Mutations in a nanobody designed against a desulfoferrodoxin ferrous iron-binding domain-containing protein

Target sequence: MKFGEIIYTPEVEEGPAAAKKESHAPKIEIEKKEDYYKIKVSVGPHPNTPEHSIRWIEVYFYEEGRAFNPIILSRVHFEPGYVEPEIKLKIKLQKSGIIYAVAYCNLHGLWENRKEIKVE

Starting nanobody (VHH) sequence: QWQLVESGGGLVQAGGSLRLSCTASGFTVSNNIMGWYRQTAGNEREWVALIFILGNTIYADSVKGRFTISRDNAKNTVYLQMNSLKPEDTAVYYCTARLFNFEAKKMELYWGQGTPVTVSS

Predicted structure:
């Protein structure tokens, strides 16, 4: 059984899911500031109605060398039609690791993405 | 080394209930995406339910409203409560864990041995 059979990644290349990766896979943007990192996790452009929307995103951090991963960064439910699926965080990190996000579309399922963050 | 051990399968009449258990060793269920898949005769394995690290759950349409995934962190165990069972629920049920692999920088899916469930009409 292949990874992503129920949770799709931006690397999906075949089937109906391949046409939907740009609008569904979470986008993770990292900006280093002097004293912190700004993390933006967003999905879209995507419909936003009660019948079809991004319902929630969960964001984790897997820290290198940590015995107990992940560190929980955020969990957000988006009210359909009212809230666009975008999360902005200011975080302080001591070690490098992987930001992992999973998003849920009520019609098109679960989508994940990940991004490395290096801490100097 | 980690393990996933399922239990609770068996024979049950249509309309009945079963509770499947999956006890993990070698990792913590609350720190990982846990789930249940099933395989009906002549078909590929299909997902049934997932529970995410922060507690969000998702169910296949065919079981929504009848099945409930939950976990008991003190026992390091995930459950599948199956109510209003139908003959089409007959399958081998597999506990699954998605564990993050730092070397590959991705989630990897791991499986238990499976527990058979038969629903008779």
């Amino acid at each position: 059984m292949k990874f992503g059979e129920i949770i799709y990644t931006p690397e999906v290349e075949e089937g109906p899911a391949a046409a939907k990766k740009e609008s569904h896979a979470p986008k993770i943007e990292i900006e280093k500031k002097e004293d912190y990192y700004k993390i933006k996790v967003s999905v879209g452009p995507h419909p936003n109605t009660p019948e079809h929307s991004i319902r929630w995103i969960e964001v984790y951090f897997y820290e290198e060398g940590r015995a107990f991963n992940p560190i929980i960064l955020s969990r957000v439910h988006f009210e359909p039609g009212y809230v666009e699926p975008e999360i902005k965080l200011k975080i302080k990190l001591q070690k490098s690791g992987i930001i992992y996000a999973v998003a849920y579309c009520n019609l098109h399922g679960l989508w994940e993405n990940r991004k490395e963050i290096k801490v100097e | 080394q980690w393990q996933l051990v399922e239990s609770g399968g068996g024979l049950v009449q249509a309309g009945g209930s079963l509770r499947l258990s999956c006890t993990a060793s070698g990792f913590t269920v609350s720190n990982n995406i846990m789930g249940w898949y099933r395989q009906t005769a002549g078909n590929e394995r299909e997902w049934v339910a997932l529970i995410f690290i922060l507690g969000n759950t998702i169910y296949a349409d065919s079981v929504k409203g009848r099945f409930t995934i939950s976990r008991d962190n003190a026992k390091n165990t995930v459950y599948l409560q199956m109510n209003s069972l139908k003959p089409e629920d007959t399958a081998v049920y597999y506990c699954t864990a998605r564990l993050f692999n730092f070397e590959a920088k991705k989630m990897e899916l791991y499986w238990g041995q499976g527990t058979p469930v038969t629903v008779s009409s």

The site lay mostly on target strands, where aromatic and aliphatic residues (W56, Y60, Y62, I72, I98, Y100, L110) were mixed with charged ones (E58, R75, E116), and it extended onto loop residues including I6 and I7. The binder's CDR2 covered the area around target W56 and E58, and its CDR3 the area around target Y62 and I98. Numbering is sequential along each chain and follows no antibody scheme. Outcomes were judged from the interfaces of predicted structures, so both were computed and neither was measured. Each step mutated the incumbent, the best design up to that point.

Step 1. Three mutations were combined: F to L at position 52, F to P at 100 and F to D at 102. Binder F52 had rested on target I7, W56, V102 and L110, while the other two rings shared target Y62. Predicted affinity was far lower, and no reliable pose emerged. Removing three aromatic rings probably cost much hydrophobic contact, although no single mutation could be blamed.

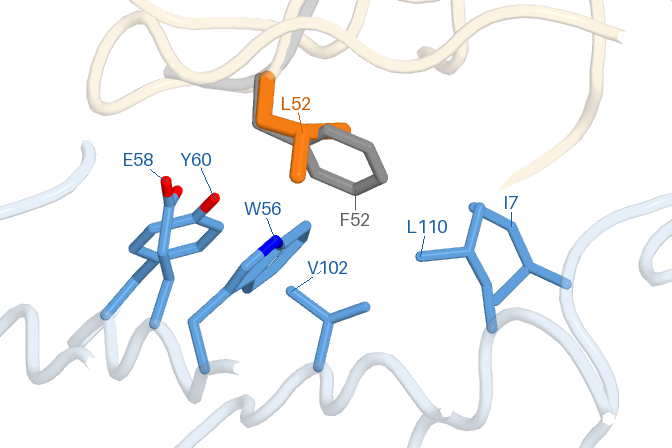
F to L at 52, overlaid on the earlier pose, with the old side chain gray, the new one orange and target I7, W56, E58, Y60, V102 and L110 blue. In every panel, a dashed line is a polar contact in that particular model; the discussion ignores those that don't recur across predictions.

Step 2. F to H at position 102 replaced a ring lying against target Y62, E63 and E64. The variant underperformed badly in silico and could not be placed with confidence. Histidine may have been too small and polar for this patch.

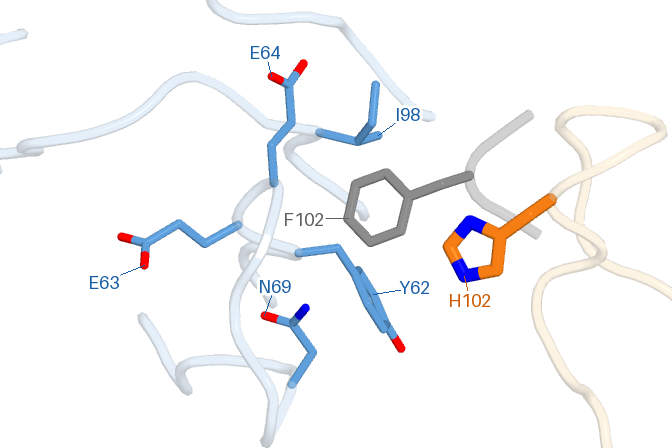
F to H at 102, overlaid on the earlier pose, near target Y62, E63 and E64.

Step 3. L to Y at position 54 came with R to H at 98 and F to Y at 100. The leucine had touched target E58, Y60, I72 and R75, the arginine I7, and the phenylalanine Y62 and I98. Predicted affinity was much lower, with an uncertain pose. Crowding at binder position 54 was one possible cause, but it was not isolated.

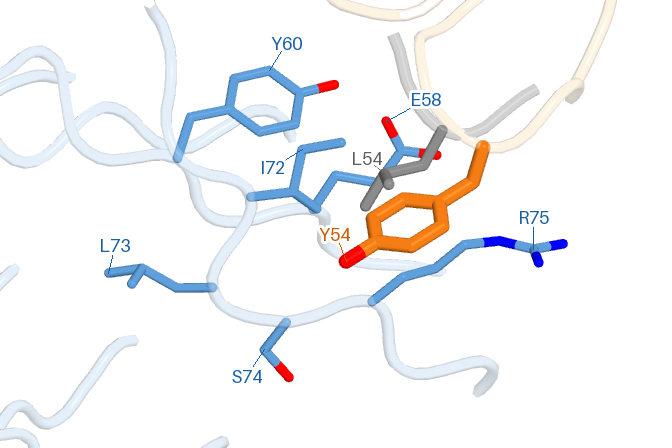
L to Y at 54, with target E58, Y60, I72 and R75.

Step 4. The mutations were I to L at position 33, R to K at 98 and K to P at 105. The first two residues had grazed target Y100 and contacted target I7, respectively. Binder K105 had leaned on target I98, formed a salt bridge with E116 and made a backbone hydrogen bond with R114. This variant greatly underperformed in silico, and its placement was unreliable. Proline removed a charge and a backbone NH, which may have contributed.

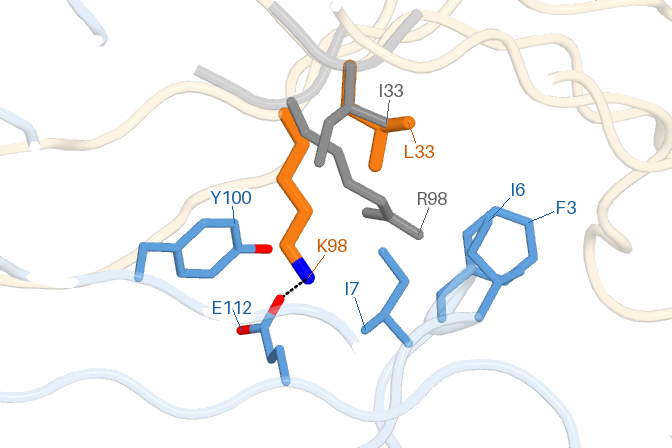
R to K at 98 and I to L at 33, with target I7, Y100 and E112.

Step 5. N to H at position 56 was joined by R to M at 98 and F to H at 102. The asparagine had touched target W56 and hydrogen-bonded to E58 and H77; the others had met target I7 and the Y62 patch. Predicted affinity was lower, and the starting design remained the incumbent. No dependable pose was obtained, but histidine at 102, already unfavorable alone, was a likely contributor.

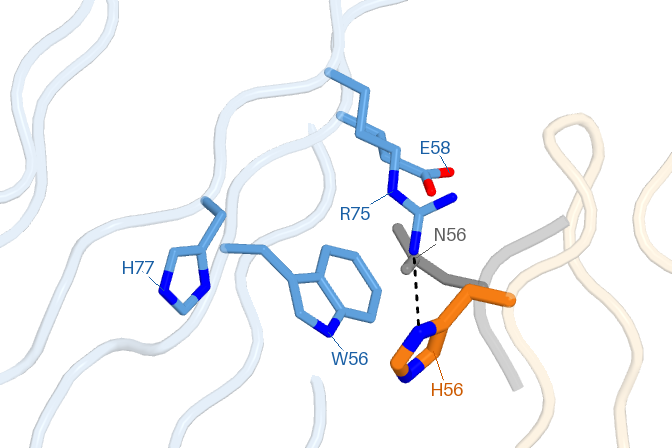
N to H at 56, with target W56, E58, R75 and H77.

Step 6. F to W at position 102 changed the ring facing target Y62, E63 and E64. The variant outperformed the starting design in silico and became the incumbent. Tryptophan kept the same partners, perhaps covering them more fully. Binder F100 and M107 gained contacts with target Y100, and M107 also reached target Y60, while CDR2 lost some contact with target E58 and H77.

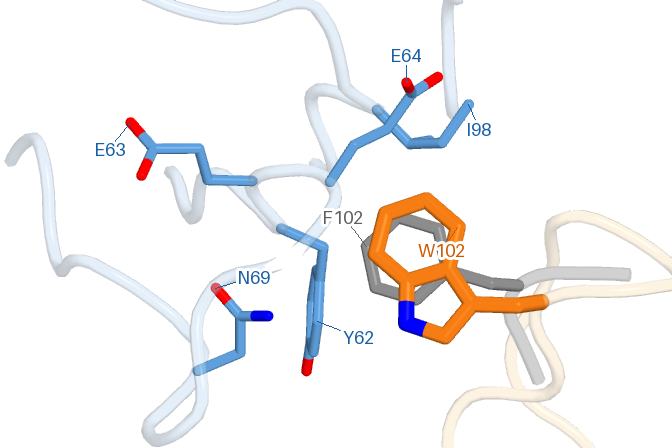
F to W at 102, with target Y62, E63, E64 and I98.

Step 7. R to W at position 98 replaced an arginine that, in the incumbent, touched target I7 and formed a salt bridge with E112. Predicted affinity was about the same, so arginine stayed. Tryptophan lay against target I6 and I7, possibly trading the charge pair for comparable nonpolar contact.

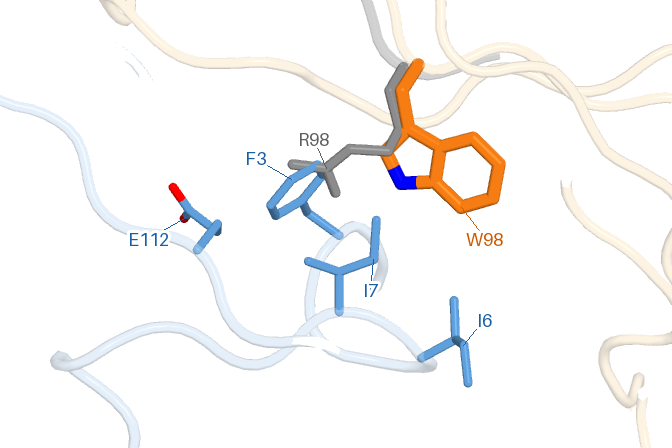
R to W at 98, with target I6, I7 and E112.

Step 8. W to R at position 102 exchanged the ring beside target Y62, E63 and E64 for a positive charge. Predicted affinity was far lower, and the model found no convincing pose. Despite its two glutamates, the patch appeared to favor a broad, largely nonpolar ring.

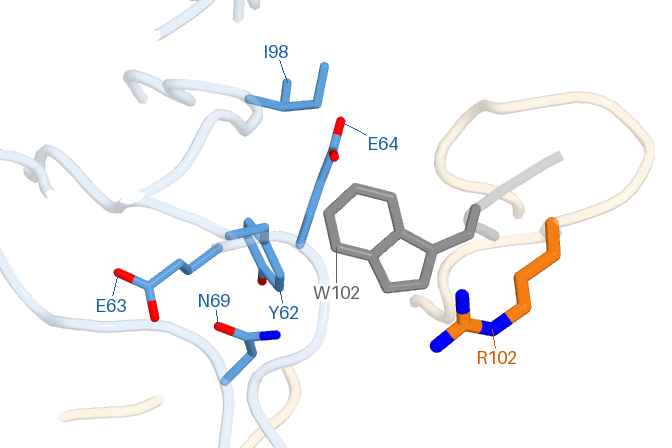
W to R at 102, overlaid on the earlier pose, near target Y62, E63 and E64.

Step 9. M to N at position 107 altered a residue nestled among target Y60, Y62 and Y100. The variant roughly matched the incumbent in silico and was not kept. Asparagine retained the packing and backbone hydrogen bond with target Y100 and added a hydrogen bond to Y62, which may have offset lost hydrophobic contact.

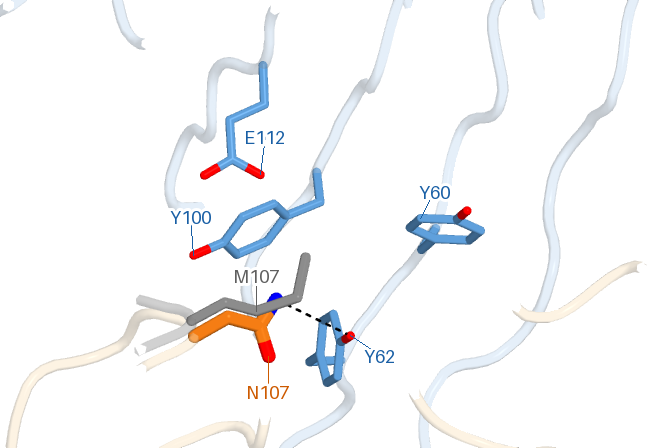
M to N at 107, with target Y60, Y62 and Y100.

Step 10. R to Y at position 98 substituted the residue contacting target I7 and E112. Predicted affinity was essentially unchanged, and the incumbent stood. Tyrosine still met target I7, again suggesting that the salt bridge was dispensable.

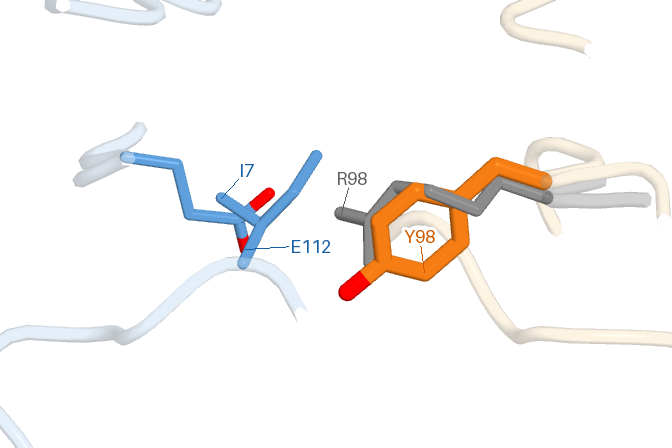
R to Y at 98, with target I7 and E112.

Step 11. L to I at position 99, M to N at 107 and L to T at 109 were made together. Binder L99 had no consistent partner, M107 lay among three target tyrosines, and L109 touched target F3. Predicted affinity was higher, and all three mutations were carried forward. Only the asparagine steadily engaged the target, through packing and a backbone hydrogen bond with Y100. That mutation had been neutral alone, and the contacts did not explain the gain.

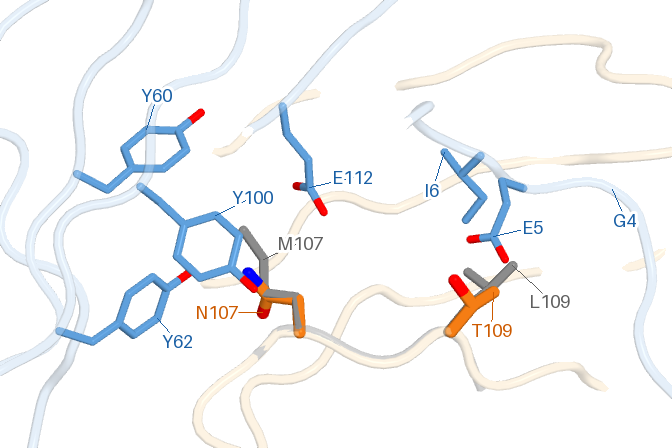
M to N at 107 and L to T at 109, with target G4, Y60, Y62 and Y100.

Step 12. L to A at position 54 shortened a side chain resting on target I72 and R75. The variant outperformed the incumbent in silico and replaced it. Alanine kept both contacts, reached target E58 and made backbone hydrogen bonds with E58 and R75. Binder F52 also gained contact with target I7 and V102, and binder N31 with target N69. The smaller residue probably let CDR2 settle closer to the strands.

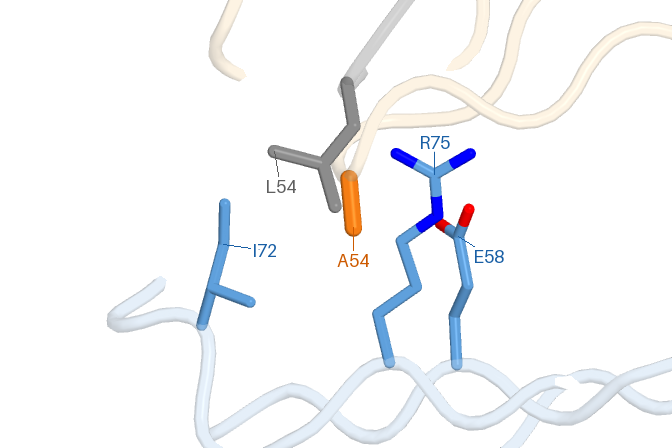
L to A at 54, with target E58, I72 and R75.

Step 13. T to L at position 109 restored the original residue where threonine had no lasting target contact. Predicted affinity was higher, making this the incumbent. Leucine lay against target G4, plausibly adding nonpolar contact near the target's N terminus, although binder R98 lost its salt bridge with target E112.

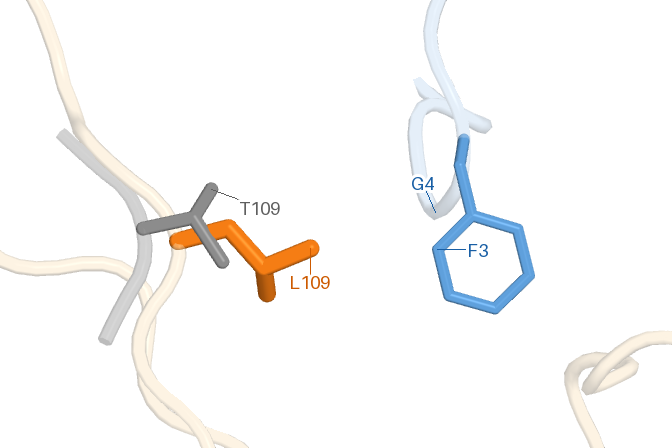
T to L at 109, with target F3 and G4.

Step 14. N to S at position 101 changed a CDR3 residue with no regular target partner. The variant underperformed severely in silico and lacked a trustworthy pose. Contacts offered no explanation, though asparagine may have shaped the loop between binder F100 and W102.

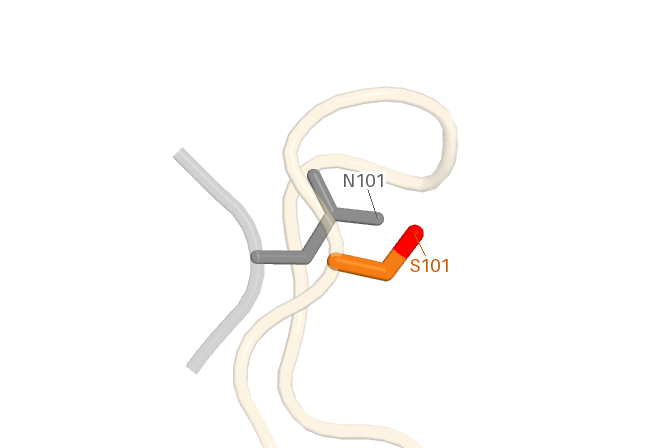
N to S at 101, overlaid on the earlier pose, with no target residue close enough to draw.

Step 15. I to W at position 58 enlarged a residue seated on target Y104 and L110. Predicted affinity was much lower, and the binding geometry was uncertain. Tryptophan was probably too bulky for the space.

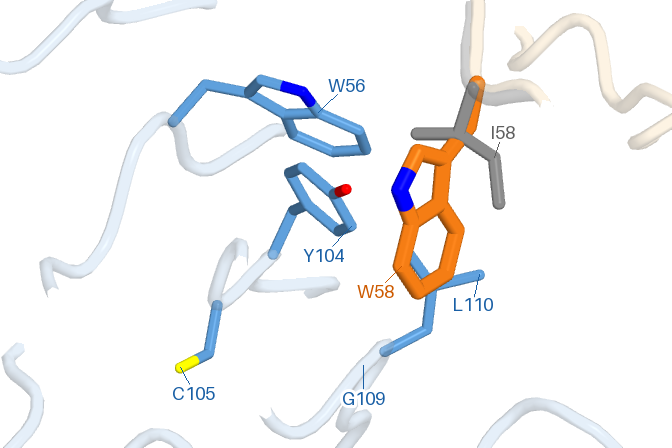
I to W at 58, overlaid on the earlier pose, near target W56, Y104 and L110.

Step 16. A to D at position 54 introduced a charge where alanine had met target E58, I72 and R75. The variant underperformed by a wide margin in silico, without a settled pose. Repulsion from target E58, or the cost of burying a carboxylate, may have outweighed any attraction to R75.

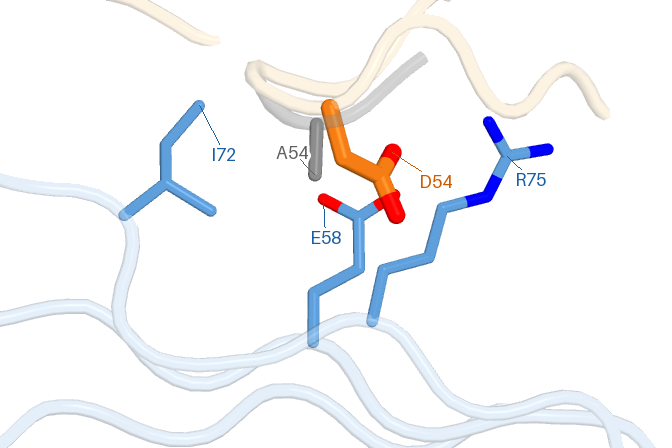
A to D at 54, overlaid on the earlier pose, near target E58, I72 and R75.

The best design came from step 13, with far higher predicted affinity than the start. It carried L to A at 54, L to I at 99, F to W at 102 and M to N at 107.

Final sequence: QWQLVESGGGLVQAGGSLRLSCTASGFTVSNNIMGWYRQTAGNEREWVALIFIAGNTIYADSVKGRFTISRDNAKNTVYLQMNSLKPEDTAVYYCTARIFNWEAKKNELYWGQGTPVTVSS

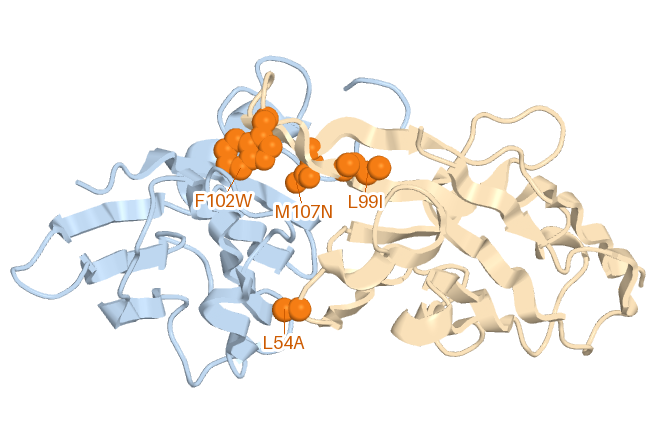
The final complex, with the target pale blue, the binder pale orange and side chains differing from the start as orange spheres.

Overall, the predictions favored a large aromatic residue at binder position 102 against target Y62, a small uncharged one at 54 with backbone hydrogen bonds to target E58 and R75, and leucine over threonine at 109. Hydrophobic binder residues F52, I58 and F100 and the polar contacts of N56 and K105 also carried the modelled interface, although of these only I58 was mutated alone. Position 98 accepted arginine, tryptophan or tyrosine against target I7, and 107 accepted methionine or asparagine against target Y100. The predictions argued against histidine or arginine at binder position 102, aspartate at 54, tryptophan at 58 and serine at 101, even though that last position had no steady contact with the target.